# Substitutions in an antibody Fv against a DUF1488 family protein

The target is a DUF1488 family protein from Noviherbaspirillum, or possibly one domain of it.

Target sequence: MANAQTVNARNPGLWISIKINADEFVVLLSDEALRKRFMDQSVGATPRAAYRKHRKLIDEVARRKFLQGCPRPITVGVDDFN

Starting Fv: VH: QVQLVQSGAEVKKPGSSVKVSCKASGGSFSKHAISWVRQAPGQGLEWMGWIIPSQDVTNYAQKFQGRVIITADESSNTAYMELNSLKSEDTAVYYCAKNQKFYSDSSSTFLTLTFGIWGQGTMVTVSS VL: DIVLTQTPLSLPVSLGDQASISCRSSQSLLDSDGDIYLHWYLQKPGQSPKLLIYKVSNRASGVPDRFSGSGSGTDFTLKISRVEAEDLGVYFCSQSYGFESVTFGAGTKLELK

Predicted starting complex, target first:
């Protein structure tokens, strides 16, 4: 068995688990994507609140990347939202 | 109903390596974080690192960086922890543990490093 | 690293007593969403640790309601309203802030007088 890719000690973003049919996968939602695309300047904006507010769009992007067979680790970054 | 079953006790000499296995039964672990935690005799708990098998991603505690290798084999539902350059202070019980999730809804969850399921532990004794 | 300091390290009790265990964090465990990543585990003699309470005050499945957790920011308490024999063992607090690392307190041994 080969060792998996080591991430740095800090993981800037949210680790989420998303269901696909009867299965699920874990993905890193980058802090940059949350902050730049989804955390507007309104009062009370937080990373989890931004994810909850935009969950449908974010989860669909994550599912698409998973189903396309993107290389691991699969992340959702700012460039995934055009 | 998931159970984590670990490999048996080992006696090792200083300078050698040990590889402990952790097999999940009654369910899959590949979509979760699996951590390794050790406990020296009469001492507290010390987290060593985690792997997310479905992402092929690891994260190691700084103390063990460079000496620990955590791997997983999804086809056998088994995780492994290898500790190199063993010293007498590495004598401990080594546990694998599966993280708990907090559900945000039926389709997604936030992950945490909160260990809801633990293996039975593997004693590793390092002595001359 | 975040350091967790437990007091006392040993807590002798009689069955039926109330017990209180403190855990202090070297820095706040409150995240921007208002979650606090402080957890409690019980390790009975000869057994693996078991999750008791997560995120300060949430009892894990099957944990009796005589166990309660409280606290804020850096100061946390585990209470047992009426100690039973099955409650004896070592209690560890743990932090998991940021999914990047985990640290544990040194443990508090709950034992009979």
């Amino acid at each position: 068995m080969a060792n998996a890719q080591t991430v740095n000690a800090r993981n800037p973003g949210l680790w989420i688990s998303i269901k696909i049919n009867a299965d699920e996968f874990v993905v890193l939602l980058s802090d940059e994507a949350l902050r730049k695309r989804f955390m507007d300047q309104s009062v009370g904006a937080t990373p989890r609140a931004a994810y909850r507010k935009h969950r449908k769009l974010i989860d669909e992007v994550a599912r698409r990347k998973f189903l396309q067979g993107c290389p691991r680790p699969i992340t959702v970054g700012v460039d995934d939202f055009n | 109903q998931v159970q984590l079953v670990q490999s048996g006790a080992e006696v090792k000499k200083p300078g050698s390596s040990v590889k402990v296995s952790c097999k999940a039964s009654g369910g899959s672990f590949s979509k979760h974080a699996i951590s390794w935690v050790r406990q020296a005799p009469g001492q507290g708990l010390e987290w060593m690192g985690w792997i997310i098998p479905s992402q092929d991603v690891t994260n190691y505690a700084q103390k063990f960086q460079g000496r620990v290798i955590i791997t997983a084999d999804e086809s056998s539902n088994t995780a492994y922890m290898e500790l190199n350059s063993l010293k007498s202070e590495d004598t401990a019980v080594y546990y694998c543990a599966k993280n708990q999730k907090f559900y945000s809804d039926s389709s997604s969850t936030f992950l945490t490093l909160t260990f809801g399921i633990w293996g039975q532990g593997t004693m590793v004794t390092v002595s001359s | 690293d975040i350091v967790l300091t437990q007091t006392p390290l040993s807590l002798p009790v009689s069955l039926g007593d109330q017990a209180s265990i403190s855990c202090r964090s070297s820095q706040s465990l409150l995240d921007s969403d208002g979650d606090i990543y402080l957890h409690w585990y019980l390790q009975k003699p000869g057994q693996s640790p078991k999750l008791l309470i997560y995120k300060v005050s949430n009892r894990a499945s099957g944990v009796p309601d005589r166990f309660s957790g409280s606290g804020s920011g850096t100061d946390f308490t585990l209470k047992i309203s009426r100690v039973e024999a099955e409650d004896l063992g070592v209690y560890f607090c743990s932090q998991s802030y940021g999914f990047e690392s985990v640290t544990f307190g040194a443990g508090t041994k709950l034992e009979l007088k």

The site spans strands (including L14–K19 and D23–V26), a helical surface (including R48, Y51, R52, R55, D59 and R63) and nearby loops. Binder residues are marked heavy or light; all others are the target's. Numbering runs sequentially along each chain.

All structures and binding effects here are model predictions, not experimental findings. Each trial is compared with the template, the best design so far.

Trial 1. Heavy Q55, in CDR-H2, hydrogen-bonds to the V26 and I74 backbones and packs against P73 and I74. Heavy F102, in CDR-H3, has no lasting contact. Should you expect heavy Q55E with heavy F102Q to boost binding?

Result: Yes, a boost is predicted, and this becomes the template. The glutamate keeps the V26 bond, packs against V26 and forms a salt bridge with R72, while heavy Q102 stays unengaged. Charge pairing may help, but neither substitution is tested alone.

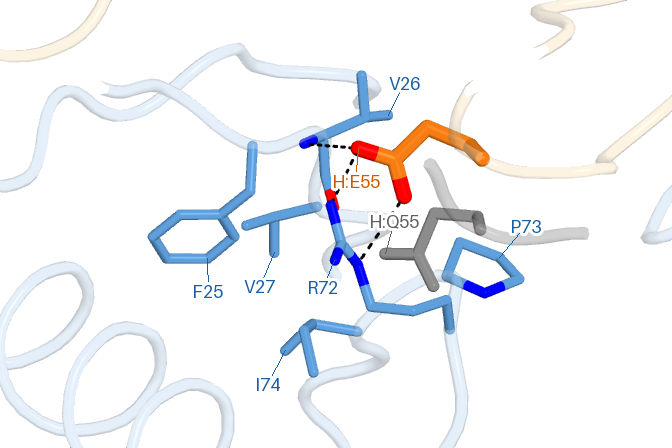
Heavy Q55E near V26, R72 and P73, with the old side chain gray, the new one orange and target residues blue. Only one of the repeated predictions is pictured each time, with dashes for its possible hydrogen bonds; the discussion ignores those that don't recur across predictions.

Trial 2. Heavy S108, in CDR-H3, packs against I18 and hydrogen-bonds to Y51, R55 and D59. Would you keep heavy S108D or drop it?

Result: Drop it; predicted binding suffers. The aspartate holds no contact, and heavy S107 loses its bonds to K19 and R63. Repulsion from D59 may contribute.

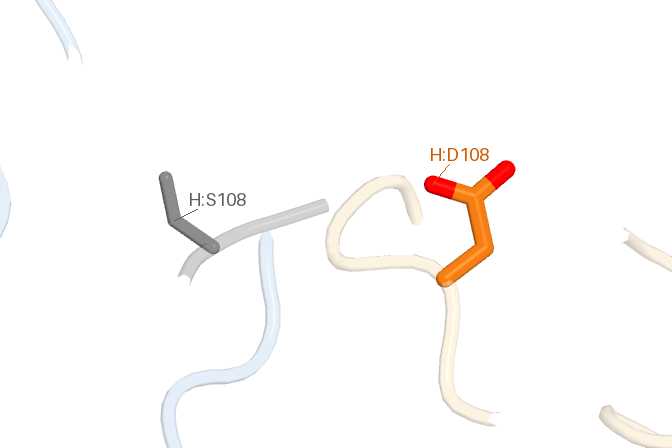
Heavy S108D, with the old binder laid onto the new pose and no target residue near enough to draw.

Trial 3. Does heavy S108L, replacing the same hydrogen-bonding serine with a hydrophobic residue, reduce predicted binding?

Result: Yes, it reduces it. Leucine packs against I16, Y51 and R55 but cannot reproduce the hydroxyl's bonds. Both replacements suggest that this spot suits a small, neutral, polar side chain.

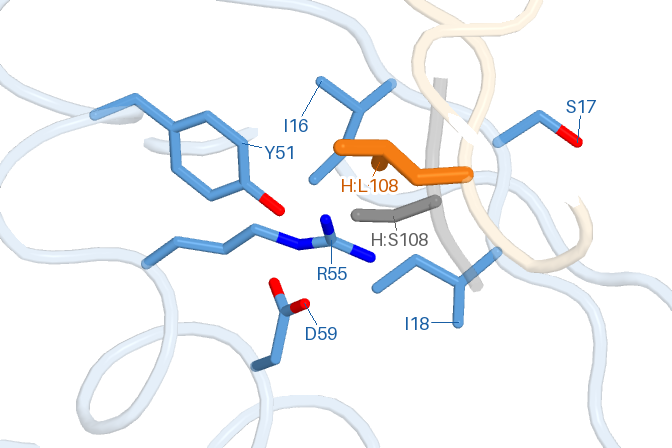
Heavy S108L near I16, Y51, R55 and D59.

Trial 4. Heavy E55 contacts V26 and pairs with R72. Should you expect heavy E55W to boost binding?

Result: No, expect a decline. Tryptophan packs against F25, which apparently cannot make up for the lost salt bridge and hydrogen bond.

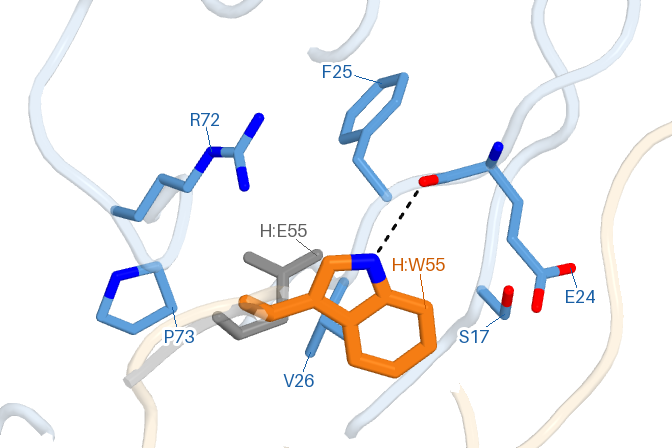
Heavy E55W near F25, V26 and R72.

Trial 5. Light F99, in CDR-L3, packs against W15. Would you keep light F99W or drop it?

Result: Drop it; modelled binding weakens. The larger ring finds no stable contact, and light E100 loses its bond to G13. Phenylalanine probably fits better beside W15.

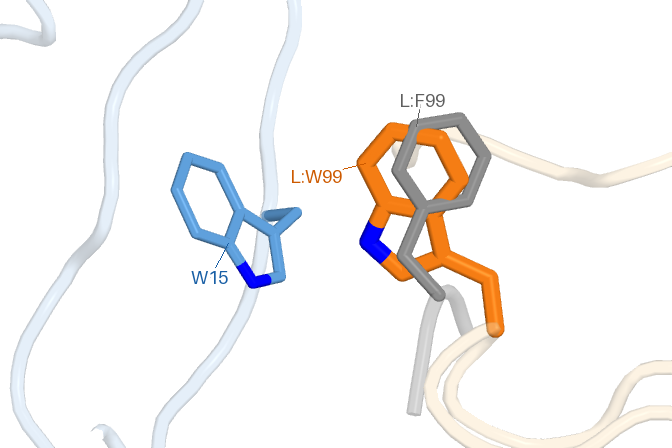
Light F99W beside W15.

Trial 6. Heavy S108 bonds to Y51, R55 and D59, and light E100, in CDR-L3, to the G13 backbone. Does heavy S108L with light E100R reduce predicted binding?

Result: Yes, sharply. Leucine only grazes R55, and arginine trades the G13 bond for a salt bridge with the target's D31. The decline exceeds that of heavy S108L alone, suggesting that the charge reversal adds harm in this combination.

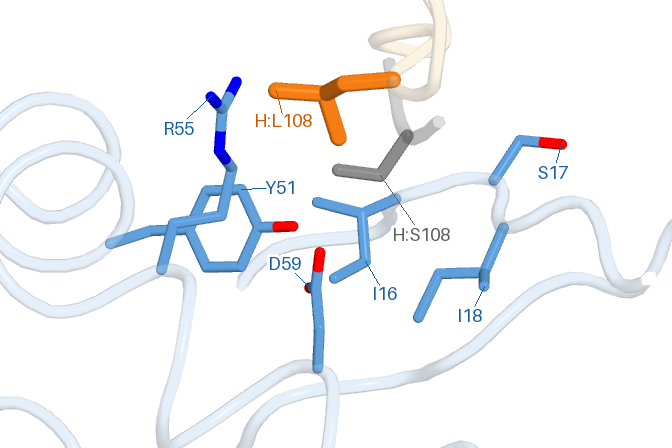
Heavy S108L near Y51, R55 and D59.

Trial 7. Heavy S104, in CDR-H3, hydrogen-bonds to K19 through its backbone. Should you expect heavy S104W to boost binding?

Result: No, expect little change, so the template stays. Tryptophan packs against S17 and K19, and heavy D105 pairs with R55, but light E100 loses its G13 bond. Gains and losses may cancel.

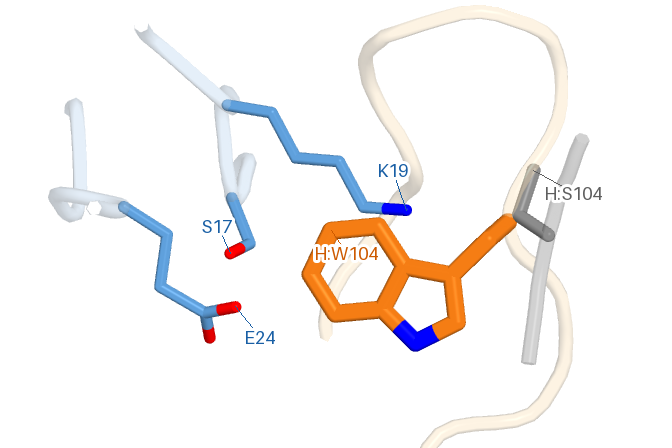
Heavy S104W near S17, K19 and E24.

Trial 8. Heavy L111, in CDR-H3, shares a backbone hydrogen bond with W15 and packs against W15, I16, S17 and V26. Would you keep heavy L111A or drop it?

Result: Drop it; predicted binding suffers badly. Alanine only brushes S17, the pose shifts, and heavy K101 ends up near the like-charged K19. Leucine's hydrophobic bulk probably anchors the loop on the strands.

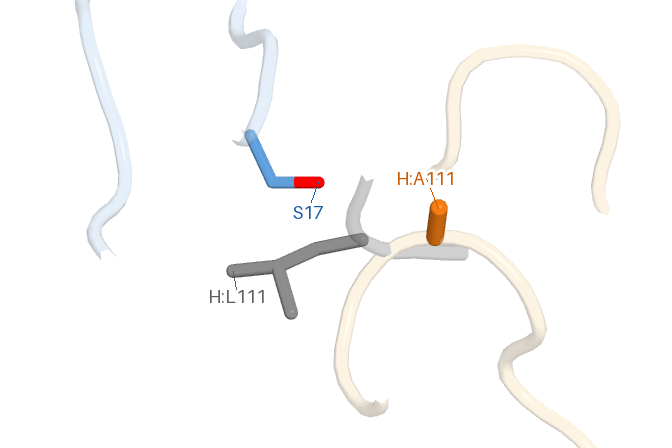
Heavy L111A near S17, with the old binder laid onto the new pose.

Trial 9. Heavy S106, in CDR-H3, lightly touches K19 and R55. Does heavy S106M reduce predicted binding?

Result: No, binding holds about level, and the template stays. Methionine lies against R55, apparently adding little at this loosely engaged position.

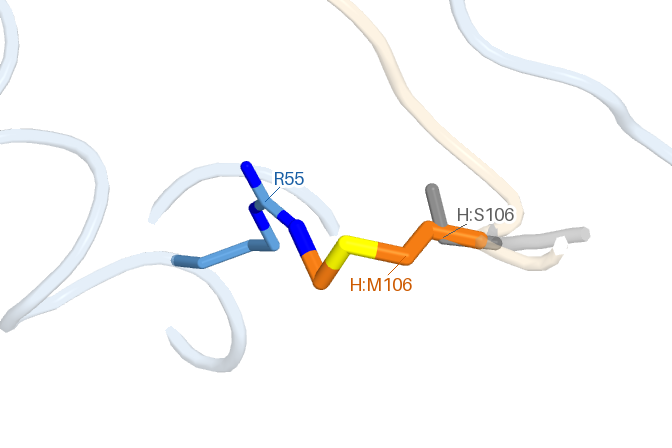
Heavy S106M beside R55.

Trial 10. Heavy L111 packs against W15, I16, S17 and V26. Light Y37, in CDR-L1, packs against R48 and hydrogen-bonds to it. Should you expect heavy L111R with light Y37G to boost binding?

Result: No, expect a steep decline. The variant has no reliable pose from which to read contacts. Putting charge on a hydrophobic patch and removing a partner of R48 could each hurt, but their effects cannot be separated.

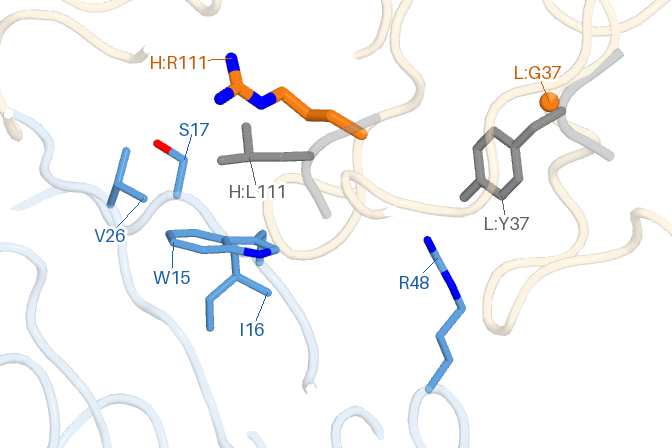
Heavy L111R and light Y37G laid onto the earlier design's pose, with W15, I16, S17, V26 and R48.

Trial 11. Heavy S107, in CDR-H3, shares a backbone hydrogen bond with K19 and also bonds to R63. Would you keep heavy S107D or drop it?

Result: Keep it; predicted binding improves, making this the template. Aspartate retains the K19 bond but loses the one to R63, so the contacts do not explain the gain. Nearby positive charges may favor an acid, though no salt bridge appears.

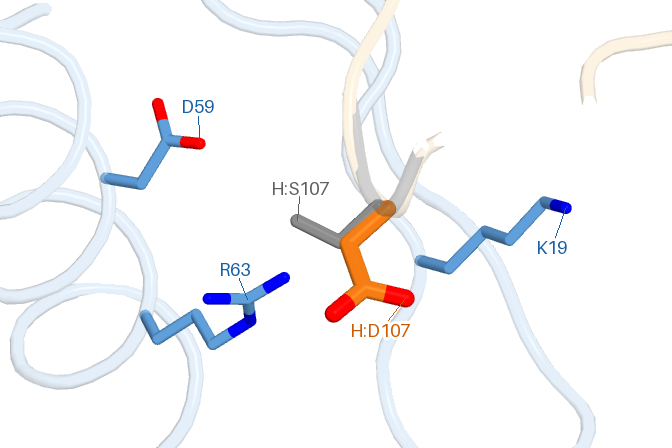
Heavy S107D near K19, D59 and R63.

Trial 12. Heavy T58, in CDR-H2, has no persistent contact in the template. Does heavy T58V reduce predicted binding?

Result: No, it is about the same, and the template stays. Valine packs against A4 and T6 and forms backbone bonds with Q5 and V7. This N-terminal stretch may be too flexible to reward them.

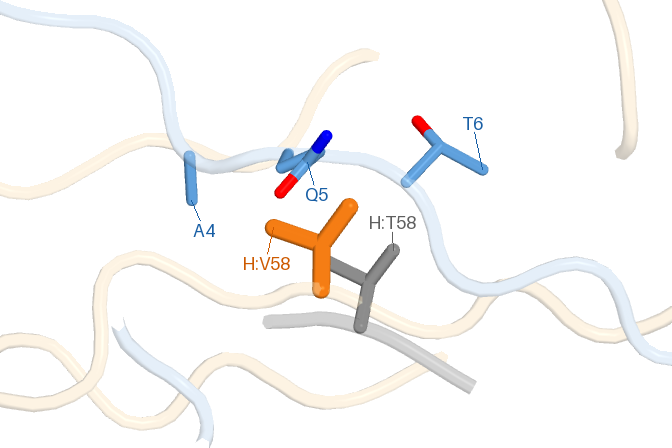
Heavy T58V near A4, Q5 and T6.

Trial 13. Light Y97, in CDR-L3, packs against R48. Should you expect light Y97L to boost binding?

Result: No, expect essentially no change; the template stays. Leucine loses the R48 contact, while heavy D56 and heavy T58 gain bonds to the N-terminal stretch. The ring seems dispensable, unless those gains mask its loss.

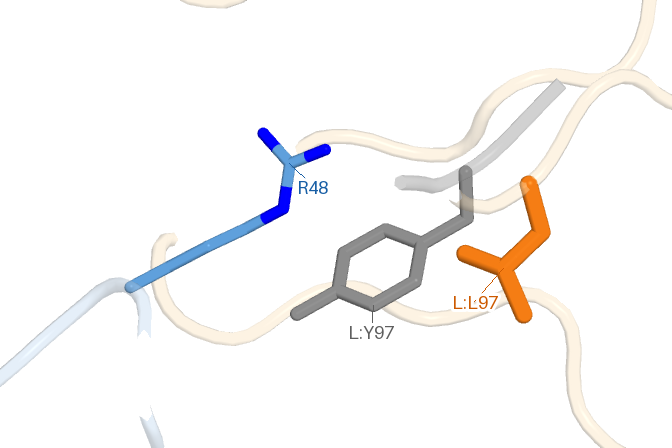
Light Y97L near R48.

Trial 14. Heavy T109, in CDR-H3, shares a backbone hydrogen bond with S17. Light E100 packs against P12 and W15 and bonds to G13. Would you keep heavy T109N with light E100N or drop the pair?

Result: Drop it; computed binding suffers. Heavy N109 adds bonds to S17, Y51 and R55, and light N100 adds one to W15. However, the pose shifts, heavy S104 and heavy D107 release K19, and heavy S108 leaves I18. Those losses may outweigh the new bonds; neither substitution can be singled out.

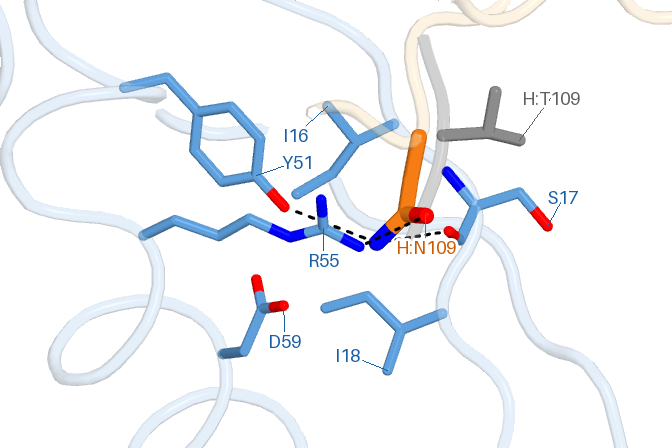
Heavy T109N near S17, Y51 and R55.

Trial 15. In the template, heavy T109 has only its backbone bond with S17. Does heavy T109Y reduce predicted binding?

Result: No, it increases it, and this becomes the template. Tyrosine keeps that bond while packing against and hydrogen-bonding to both S17 and E24. A ring tipped with a hydroxyl probably suits this polar strand surface.

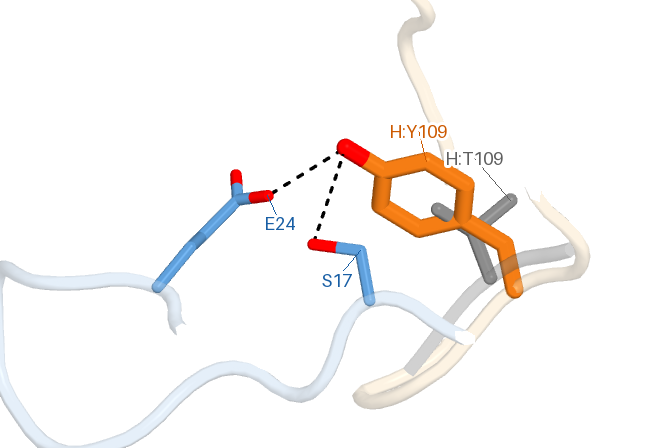
Heavy T109Y near S17 and E24.

Trial 16. Light D31, in CDR-L1, packs against R48 and forms a salt bridge with it. Should you expect light D31W to boost binding?

Result: No, expect a decline. Tryptophan still packs against R48, so the missing charge pair is the likely cost.

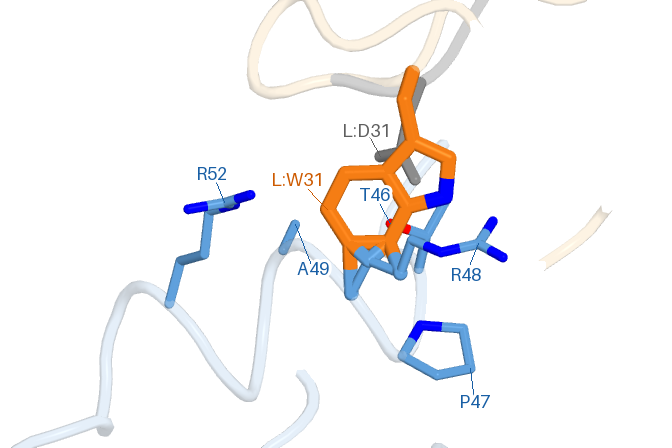
Light D31W near T46, R48 and R52.

The best design overall comes from trial 15 and carries heavy Q55E, heavy F102Q, heavy S107D and heavy T109Y. It is predicted to bind far better than the starting Fv, with a confidently modelled interface.

Final Fv: VH: QVQLVQSGAEVKKPGSSVKVSCKASGGSFSKHAISWVRQAPGQGLEWMGWIIPSEDVTNYAQKFQGRVIITADESSNTAYMELNSLKSEDTAVYYCAKNQKQYSDSDSYFLTLTFGIWGQGTMVTVSS VL: DIVLTQTPLSLPVSLGDQASISCRSSQSLLDSDGDIYLHWYLQKPGQSPKLLIYKVSNRASGVPDRFSGSGSGTDFTLKISRVEAEDLGVYFCSQSYGFESVTFGAGTKLELK

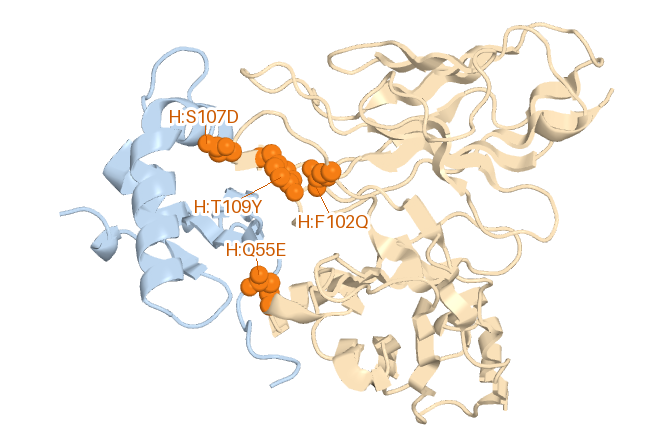
The final complex, with the target pale blue, the binder pale orange and side chains that differ from the start as orange spheres.

What does this target want from a binder? The predictions favor a CDR-H3 whose backbone pairs with W15, S17 and K19. That loop does best with hydrophobic leucine at heavy 111, tyrosine at heavy 109, small polar serine at heavy 108 and aspartate at heavy 107. Heavy F110, never varied, packs against I16, R48, Y51 and R52. Around the loop, the predictions favor acids at heavy 55 and light 31, facing R72 and R48, and phenylalanine at light 99 against W15.

They argue against shrinking heavy L111, putting charge or bulk at heavy 108, enlarging light F99, or trading either salt bridge for aromatic packing. Extra packing at heavy 58, heavy 104 or heavy 106 brings no clear predicted benefit.